# Fitting a minibinder to ribosomal RNA small subunit methyltransferase G

The starting design was a 90-residue minibinder that lay along a strand of its target, ribosomal RNA small subunit methyltransferase G from Deferribacterales. Every structure and binding effect described here was computed, not measured.

Target sequence: MDLNKWISVDTTIENKLHIIYEKHMNSVHNLTSIKDKEEFFVKHYLDSIYIFNIYDFQFKTVMDVGSGGGFPGVVIALFYPESTVYLVESIRKKCDFLVELVRDVQLKNVEVINSRVENLKEPSCDLIVSRGVGKIKNILNWTTGVSRETSCWLFYKGENVFEEIKDANKLLKKKNMRFENVRVENPFKRTYTIINYI

Starting design: MARELTEDELDRLLDRLLRIFFPEAALPDPDADRPLADGRAEEILDEAEGLAKEERAWLARGGAVVFSYNLQDLRRHRPPVVVFIRRRRR

Modelled complex:
Amino acid sequence: MDLNKWISVDTTIENKLHIIYEKHMNSVHNLTSIKDKEEFFVKHYLDSIYIFNIYDFQFKTVMDVGSGGGFPGVVIALFYPESTVYLVESIRKKCDFLVELVRDVQLKNVEVINSRVENLKEPSCDLIVSRGVGKIKNILNWTTGVSRETSCWLFYKGENVFEEIKDANKLLKKKNMRFENVRVENPFKRTYTIINYI
Amino acid sequence: MARELTEDELDRLLDRLLRIFFPEAALPDPDADRPLADGRAEEILDEAEGLAKEERAWLARGGAVVFSYNLQDLRRHRPPVVVFIRRRRR
Repeated sequence: MDLNKWISVDTTIENKLHIIYEKHMNSVHNLTSIKDKEEFFVKHYLDSIYIFNIYDFQFKTVMDVGSGGGFPGVVIALFYPESTVYLVESIRKKCDFLVELVRDVQLKNVEVINSRVENLKEPSCDLIVSRGVGKIKNILNWTTGVSRETSCWLFYKGENVFEEIKDANKLLKKKNMRFENVRVENPFKRTYTIINYI
Repeated sequence: MARELTEDELDRLLDRLLRIFFPEAALPDPDADRPLADGRAEEILDEAEGLAKEERAWLARGGAVVFSYNLQDLRRHRPPVVVFIRRRRR
């Protein structure tokens, strides 16, 4: 797939995206089951960054909770080099992979944090992102220590977001938060859930 | 002037709105379509049904749809906001 049909990608970014792909394909860590290059680019790269062309996020700092193979965090860091991106991952072996990845791609705006996010008291981040880690309610609760009154949460969800929002409803009421849901179905299916304080 | 919805009315309104916009995720509920006692809430639901039909067509054409609400607005009979975003090709 030509990513330039959907997002602006220069040669430097394109080269780094290739390095990320090769690092994953050669990894023994089983961080992705996606072997096809075009599918990998859509499901990991386009999926990670597309929402940033639709929604106007204001941020200098980003925390990727349960980063795993580095998505969406490493893609955000690549497209937003002026930002600081924290990849939070509790599993040491995954953190080791992330450290090597960040070094090989030469991402100077990324820090890998080996921790459970609920144990962090810093850094406070403007944008907190999560894909495939847990329920919205739990992530909201776990990130209290790294959020501030101006923080925004971005969740990468699927069609089951209905059940997660119902489960989180009491927490959203208590904290006086706004829910926004951005749906796309072409060229890929994704539900982005965005939560802010009112 | 206008009264706020009770917590039960609000919960039911939100549940029905989510079923309208996320029908594929909703579990079957034979009581899901029972009318609310609040006429203004039912008007919000009627408008939402129309918007959900437009949403499906818009998504198929490669557009994006933003659905947003906050509970304070819903409690005061302010409907959720639905925005249809066009993508421009270069």

The binder's first strand paired with the target's strand, with V65, F67 and Y69 making backbone hydrogen bonds to target R183, N181 and F179, respectively. Its first helix and the following loop gathered around target F162, while binder E7, D11 and D15 formed salt bridges with nearby target lysines. Near the binder's C-terminus, R87 reached target W6 and Y50.

Each candidate made one change to the parent sequence, meaning the best design up to that point.

## 1. F21→G

Binder F21, at the end of the first helix, hydrogen-bonded through its backbone to target R183. Replacing it with glycine made the modelled interaction far weaker, and the parent sequence was kept.

The candidate could not be placed reliably on the target. Glycine can make the same backbone bond, so the likelier cause was the loss of the ring's support for the local fold, or added flexibility in the helix.

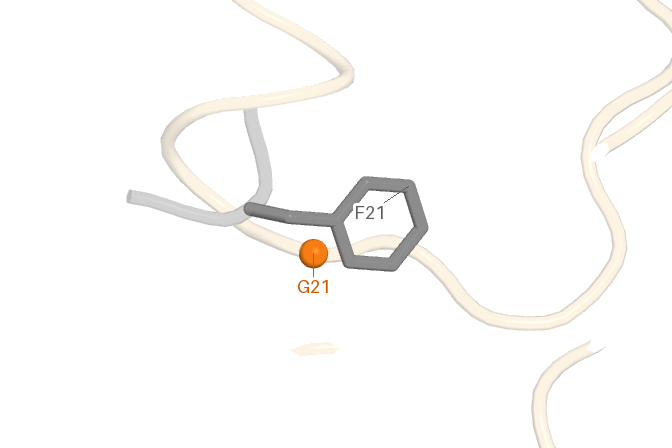
F21→G, with the old side chain gray and the new one orange; target residues, blue in close-ups, are too distant to appear here. Only one of the repeated predictions is pictured each time, with dashes for its possible hydrogen bonds; a bond that most other predictions lack is treated as absent in the text.

## 2. N70→F

Just past the first strand, binder N70 rested against target R178 and I198. With phenylalanine there, the modelled interaction got weaker, and the change was dropped.

No dependable binding arrangement emerged. A large ring may have been hard to accommodate where a small polar residue had led out of the paired strand.

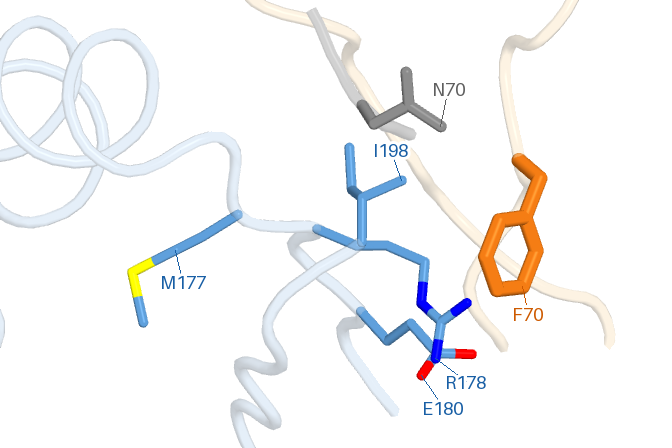
N70→F laid onto the parent's pose, beside target M177, R178, E180 and I198.

## 3. L27→P

Binder L27, in the loop after the first helix, only grazed target E163. Proline strengthened the modelled interaction, and this candidate became the parent sequence.

P27 settled against target F162. Binder L18 also reached target K166, and binder Y69 and L71 both engaged target N169, although the salt bridge from binder D11 to target K173 was lost. Proline restricts the backbone, so it may have steadied the loop while offering a nonpolar surface to the aromatic ring.

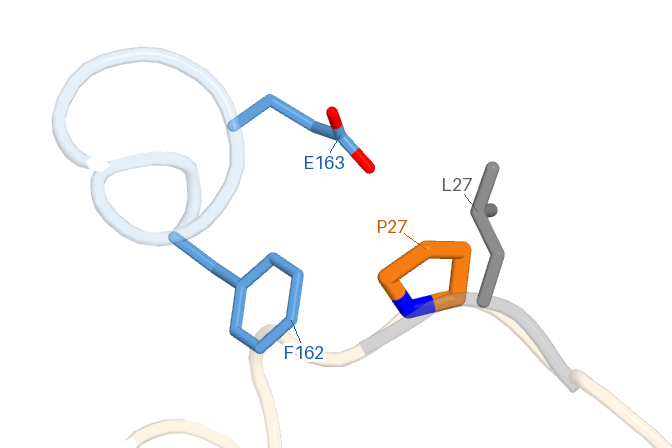
L27→P with target F162 and E163.

## 4. R87→P

In the new parent sequence, R87 of the binder's tail leaned on target Y50. The modelled interaction grew stronger with proline in its place, so the change was carried forward.

P87 touched both Y50 and I54 of the target, and the backbone of neighbouring R88 now hydrogen-bonded to target N53. Binder E24 gained a salt bridge with target K189, while binder L18 and R90 let go of target K166 and N4, respectively. A compact, rigid ring probably suited this hydrophobic patch and helped orient the tail.

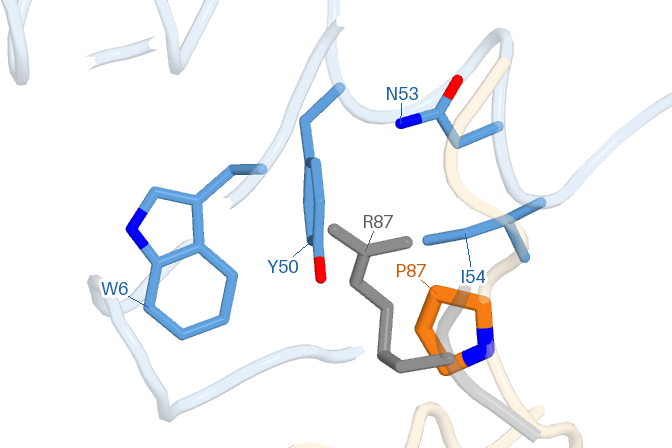
R87→P among target W6, Y50, N53 and I54.

## 5. V66→I

Binder V66, in the paired strand, sat against target E180 and V182. Enlarging it to isoleucine left the modelled interaction about the same, and valine stayed.

I66 kept only the V182 contact. Elsewhere, binder R90 met target F52, and the bridge from binder E24 to target K189 disappeared. Both side chains are branched at the beta carbon and favor strands, which may explain their similar performance.

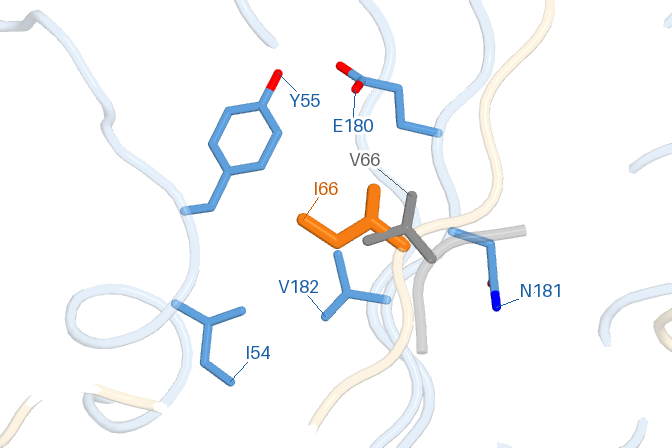
V66→I near target I54, Y55, E180, N181 and V182.

## 6. G63→E

Binder G63 lay in the loop leading into the first strand, in faint contact with target R183 and V184. Glutamate produced a much weaker modelled interaction and was not retained.

E63 merely brushed R183. In the tail, binder R88 gained a contact with target N53, while binder R89 lost target N4 and I7. These shifts do not readily explain so large a drop. The turn may need a backbone shape that glycine adopts more easily than other residues.

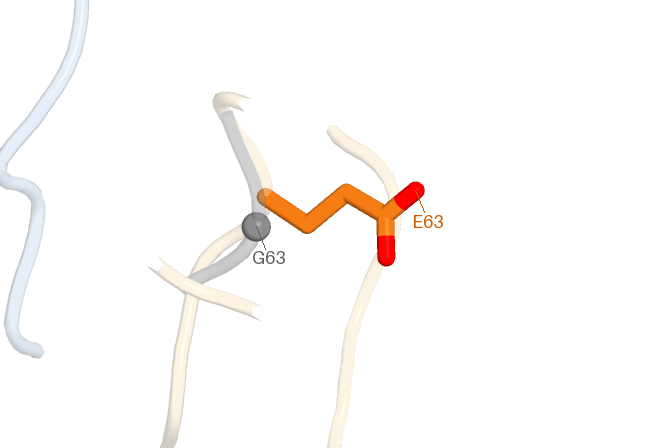
G63→E, with no target residue near enough to be drawn.

## 7. F67→I

Binder F67, in the middle of the first strand, paired its backbone with target N181 and laid its ring against target F162. Swapping in isoleucine gave a stronger modelled interaction and a new parent sequence.

I67 preserved the backbone bond but gave up the F162 contact. Binder D11 engaged target N169 and K173, and binder F22 reached target T191; the links from binder E24 to target K189 and binder R90 to target S8 were lost. A smaller, strand-favoring residue may have supported the pairing and let the first helix settle differently.

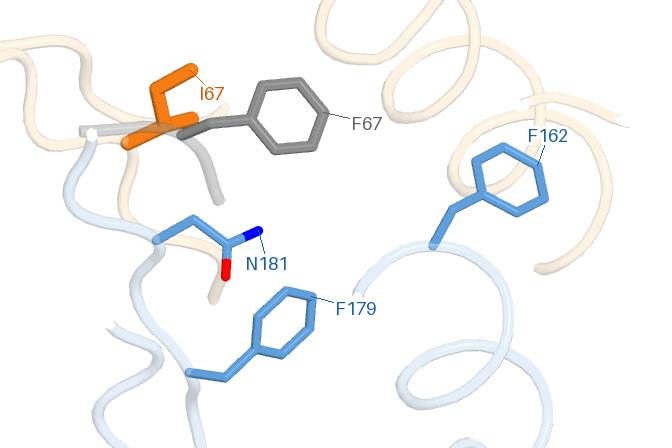
F67→I alongside target F162, F179 and N181.

## 8. R90→K

The binder's terminal residue, R90, made only glancing contact with target S8 and N53. Lysine brought no appreciable change in the modelled interaction, so the parent sequence stood.

K90 hydrogen-bonded through its backbone to S8 and rested on N53, while binder F22 picked up target F162. Extra contacts at a presumably mobile chain end may be worth little.

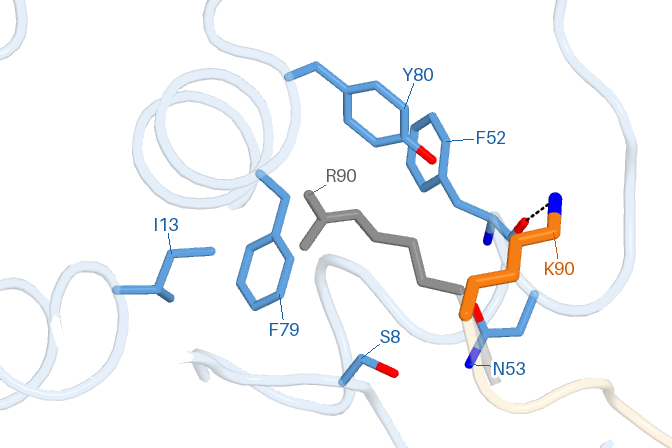
R90→K with target S8, I13, F52, N53, F79 and Y80.

## 9. R88→S

Binder R88, also in the tail, held target N53 through backbone hydrogen bonds. The modelled interaction held steady when it became serine, and the change was set aside.

S88 still bonded to N53, using both its backbone and its side chain. The long, charged arginine side chain therefore seemed dispensable.

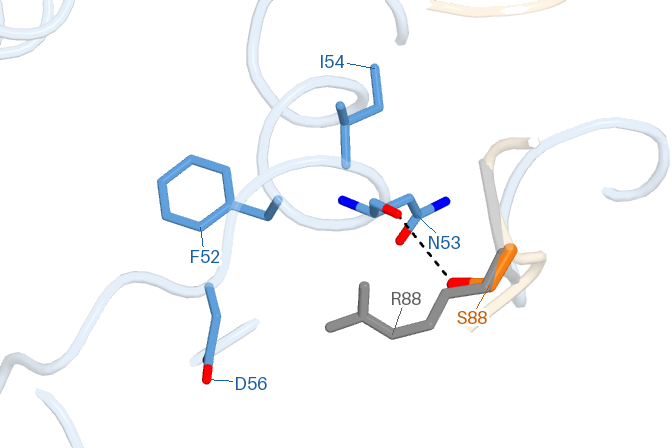
R88→S next to target F52, N53, I54 and D56.

## 10. D11→I

On the first helix, binder D11 formed a hydrogen bond with target N169 and a salt bridge with target K173. With isoleucine, the modelled interaction was essentially unchanged, and aspartate remained in the parent sequence.

I11 lost both polar links and lay against N169 instead. Binder F22 reached target E159, while binder R19 and R75 came near the similarly charged target K166 and K173. The nonpolar contact may have compensated, or the salt bridge may have contributed little, as is common on wet protein surfaces.

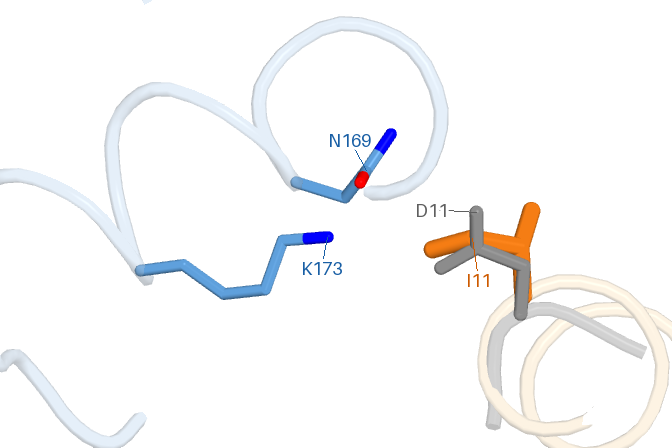
D11→I facing target N169 and K173.

## 11. I67→T

Binder I67 contacted the target through its backbone pairing with N181. Threonine made the modelled interaction neither clearly stronger nor weaker, so isoleucine was kept.

The backbone bond survived, binder F22 touched target E159, and binder R19 approached the positive charge of target K166. Threonine is polar but shares isoleucine's beta branching, suggesting that size and strand preference mattered more here than hydrophobicity.

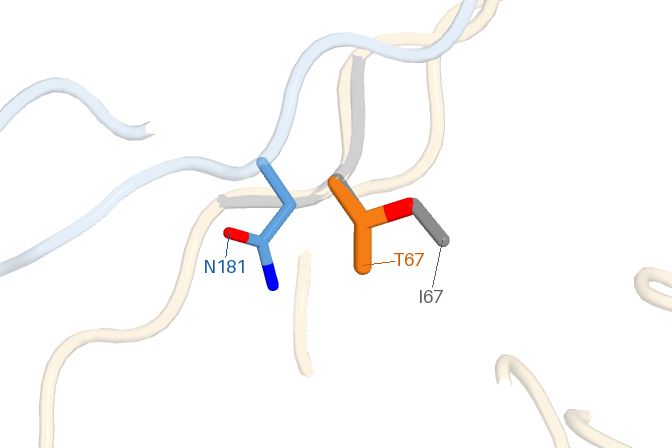
I67→T beside target N181.

## 12. D11→E

This candidate lengthened binder D11, the helix residue bonded to target N169 and K173, to glutamate. The modelled interaction came out about level, leaving the parent sequence in place.

E11 retained the K173 salt bridge but not the N169 hydrogen bond, and binder R90 gained a backbone bond with target S8. Since aspartate, glutamate and isoleucine fared alike, the position appeared tolerant of both shape and loss of charge.

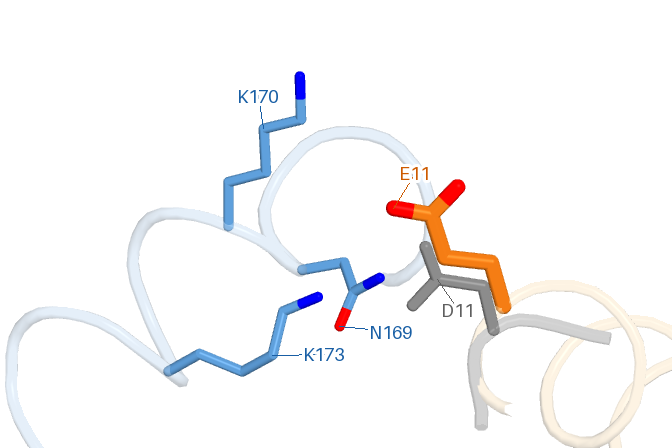
D11→E with target N169, K170 and K173.

## 13. Q72→M

Binder Q72, in the third helix, hydrogen-bonded to target N176 and touched target I198. Changing it to methionine made little difference to the modelled interaction, and glutamine stayed.

M72 had no lasting contact with the target, while binder R90 formed a backbone bond with target S8 and a salt bridge with target D56. Either the glutamine's contacts were minor or the tail's gains offset their loss.

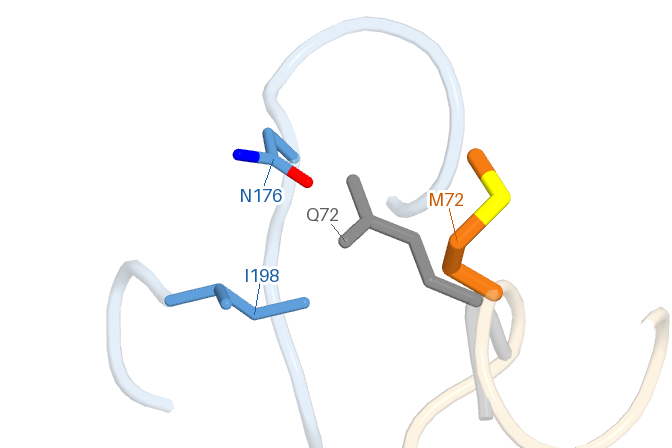
Q72→M near target N176 and I198.

## 14. Q72→Y

Tyrosine was next to replace binder Q72 at its contact with target N176 and I198. The modelled interaction remained comparable, and the change was not adopted.

Y72 found no consistent partner either. Binder N70 took up a contact with I198, and binder R90 bonded to the backbone of target S8. Two different replacements had now shed the glutamine's contacts without clear cost, suggesting a peripheral role.

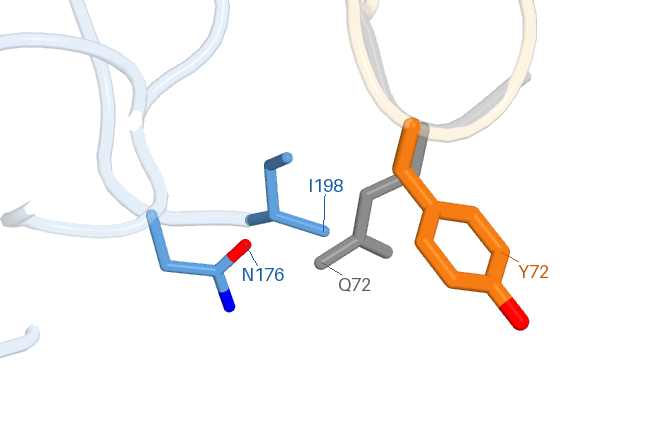
Q72→Y near target N176 and I198.

## 15. V66→I

Isoleucine was tried again at binder V66, which now neighboured I67 and touched only target V182. The modelled interaction was about as strong as before, so valine was retained.

I66 contacted both E180 and V182 on the target. Across the two parent sequences, the same change had once lost and once gained the E180 contact, which implies that this contact counted for little.

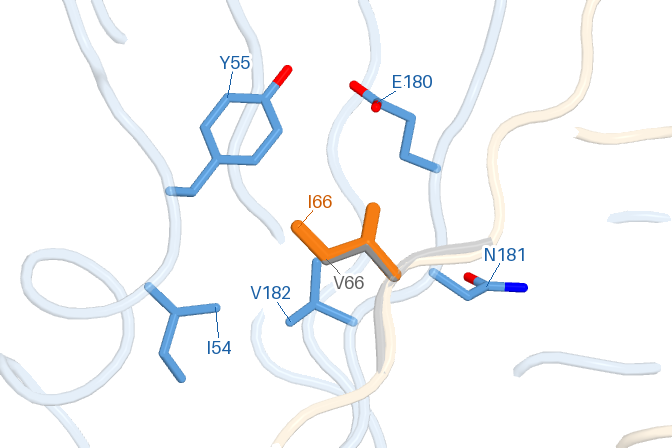
V66→I in the I67 background, with target I54, Y55, E180, N181 and V182.

## What this target wants from a binder

The best design was candidate 7, which combined L27→P, R87→P and F67→I. Its modelled interaction was far stronger than the starting design's, and its interface was predicted with confidence.

Final design: MARELTEDELDRLLDRLLRIFFPEAAPPDPDADRPLADGRAEEILDEAEGLAKEERAWLARGGAVVISYNLQDLRRHRPPVVVFIRPRRR

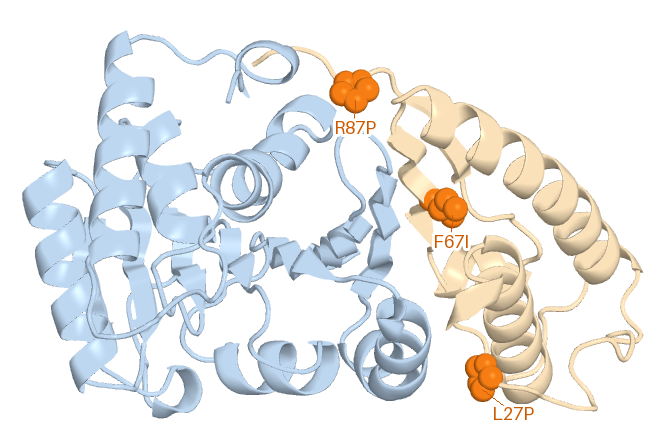
The final complex, with the target pale blue, the binder pale orange and the side chains that differ from the start as orange spheres.

The predictions favor a binder whose positions 65, 67 and 69 pair backbone to backbone with target R183, N181 and F179. At 67 they favor a compact, beta-branched side chain, with isoleucine ahead of phenylalanine and threonine comparable to isoleucine. They also favor nonpolar cover for two target patches: binder L18, A26 and a proline at 27 around F162, and a proline at 87 against Y50 and I54, followed by backbone bonding to target N53.

Acidic binder residues faced target K166, K173 and R183, but only D11 was varied, and its charge appeared optional. Binder positions 66, 72, 88 and 90 likewise accepted the replacements tried without clear predicted benefit. The changes to avoid were glycine in place of binder F21, glutamate in the turn at G63, and a bulky phenylalanine at N70. Those positions probably help shape the helix end and both approaches to the paired strand, and the predictions favor leaving them as they were.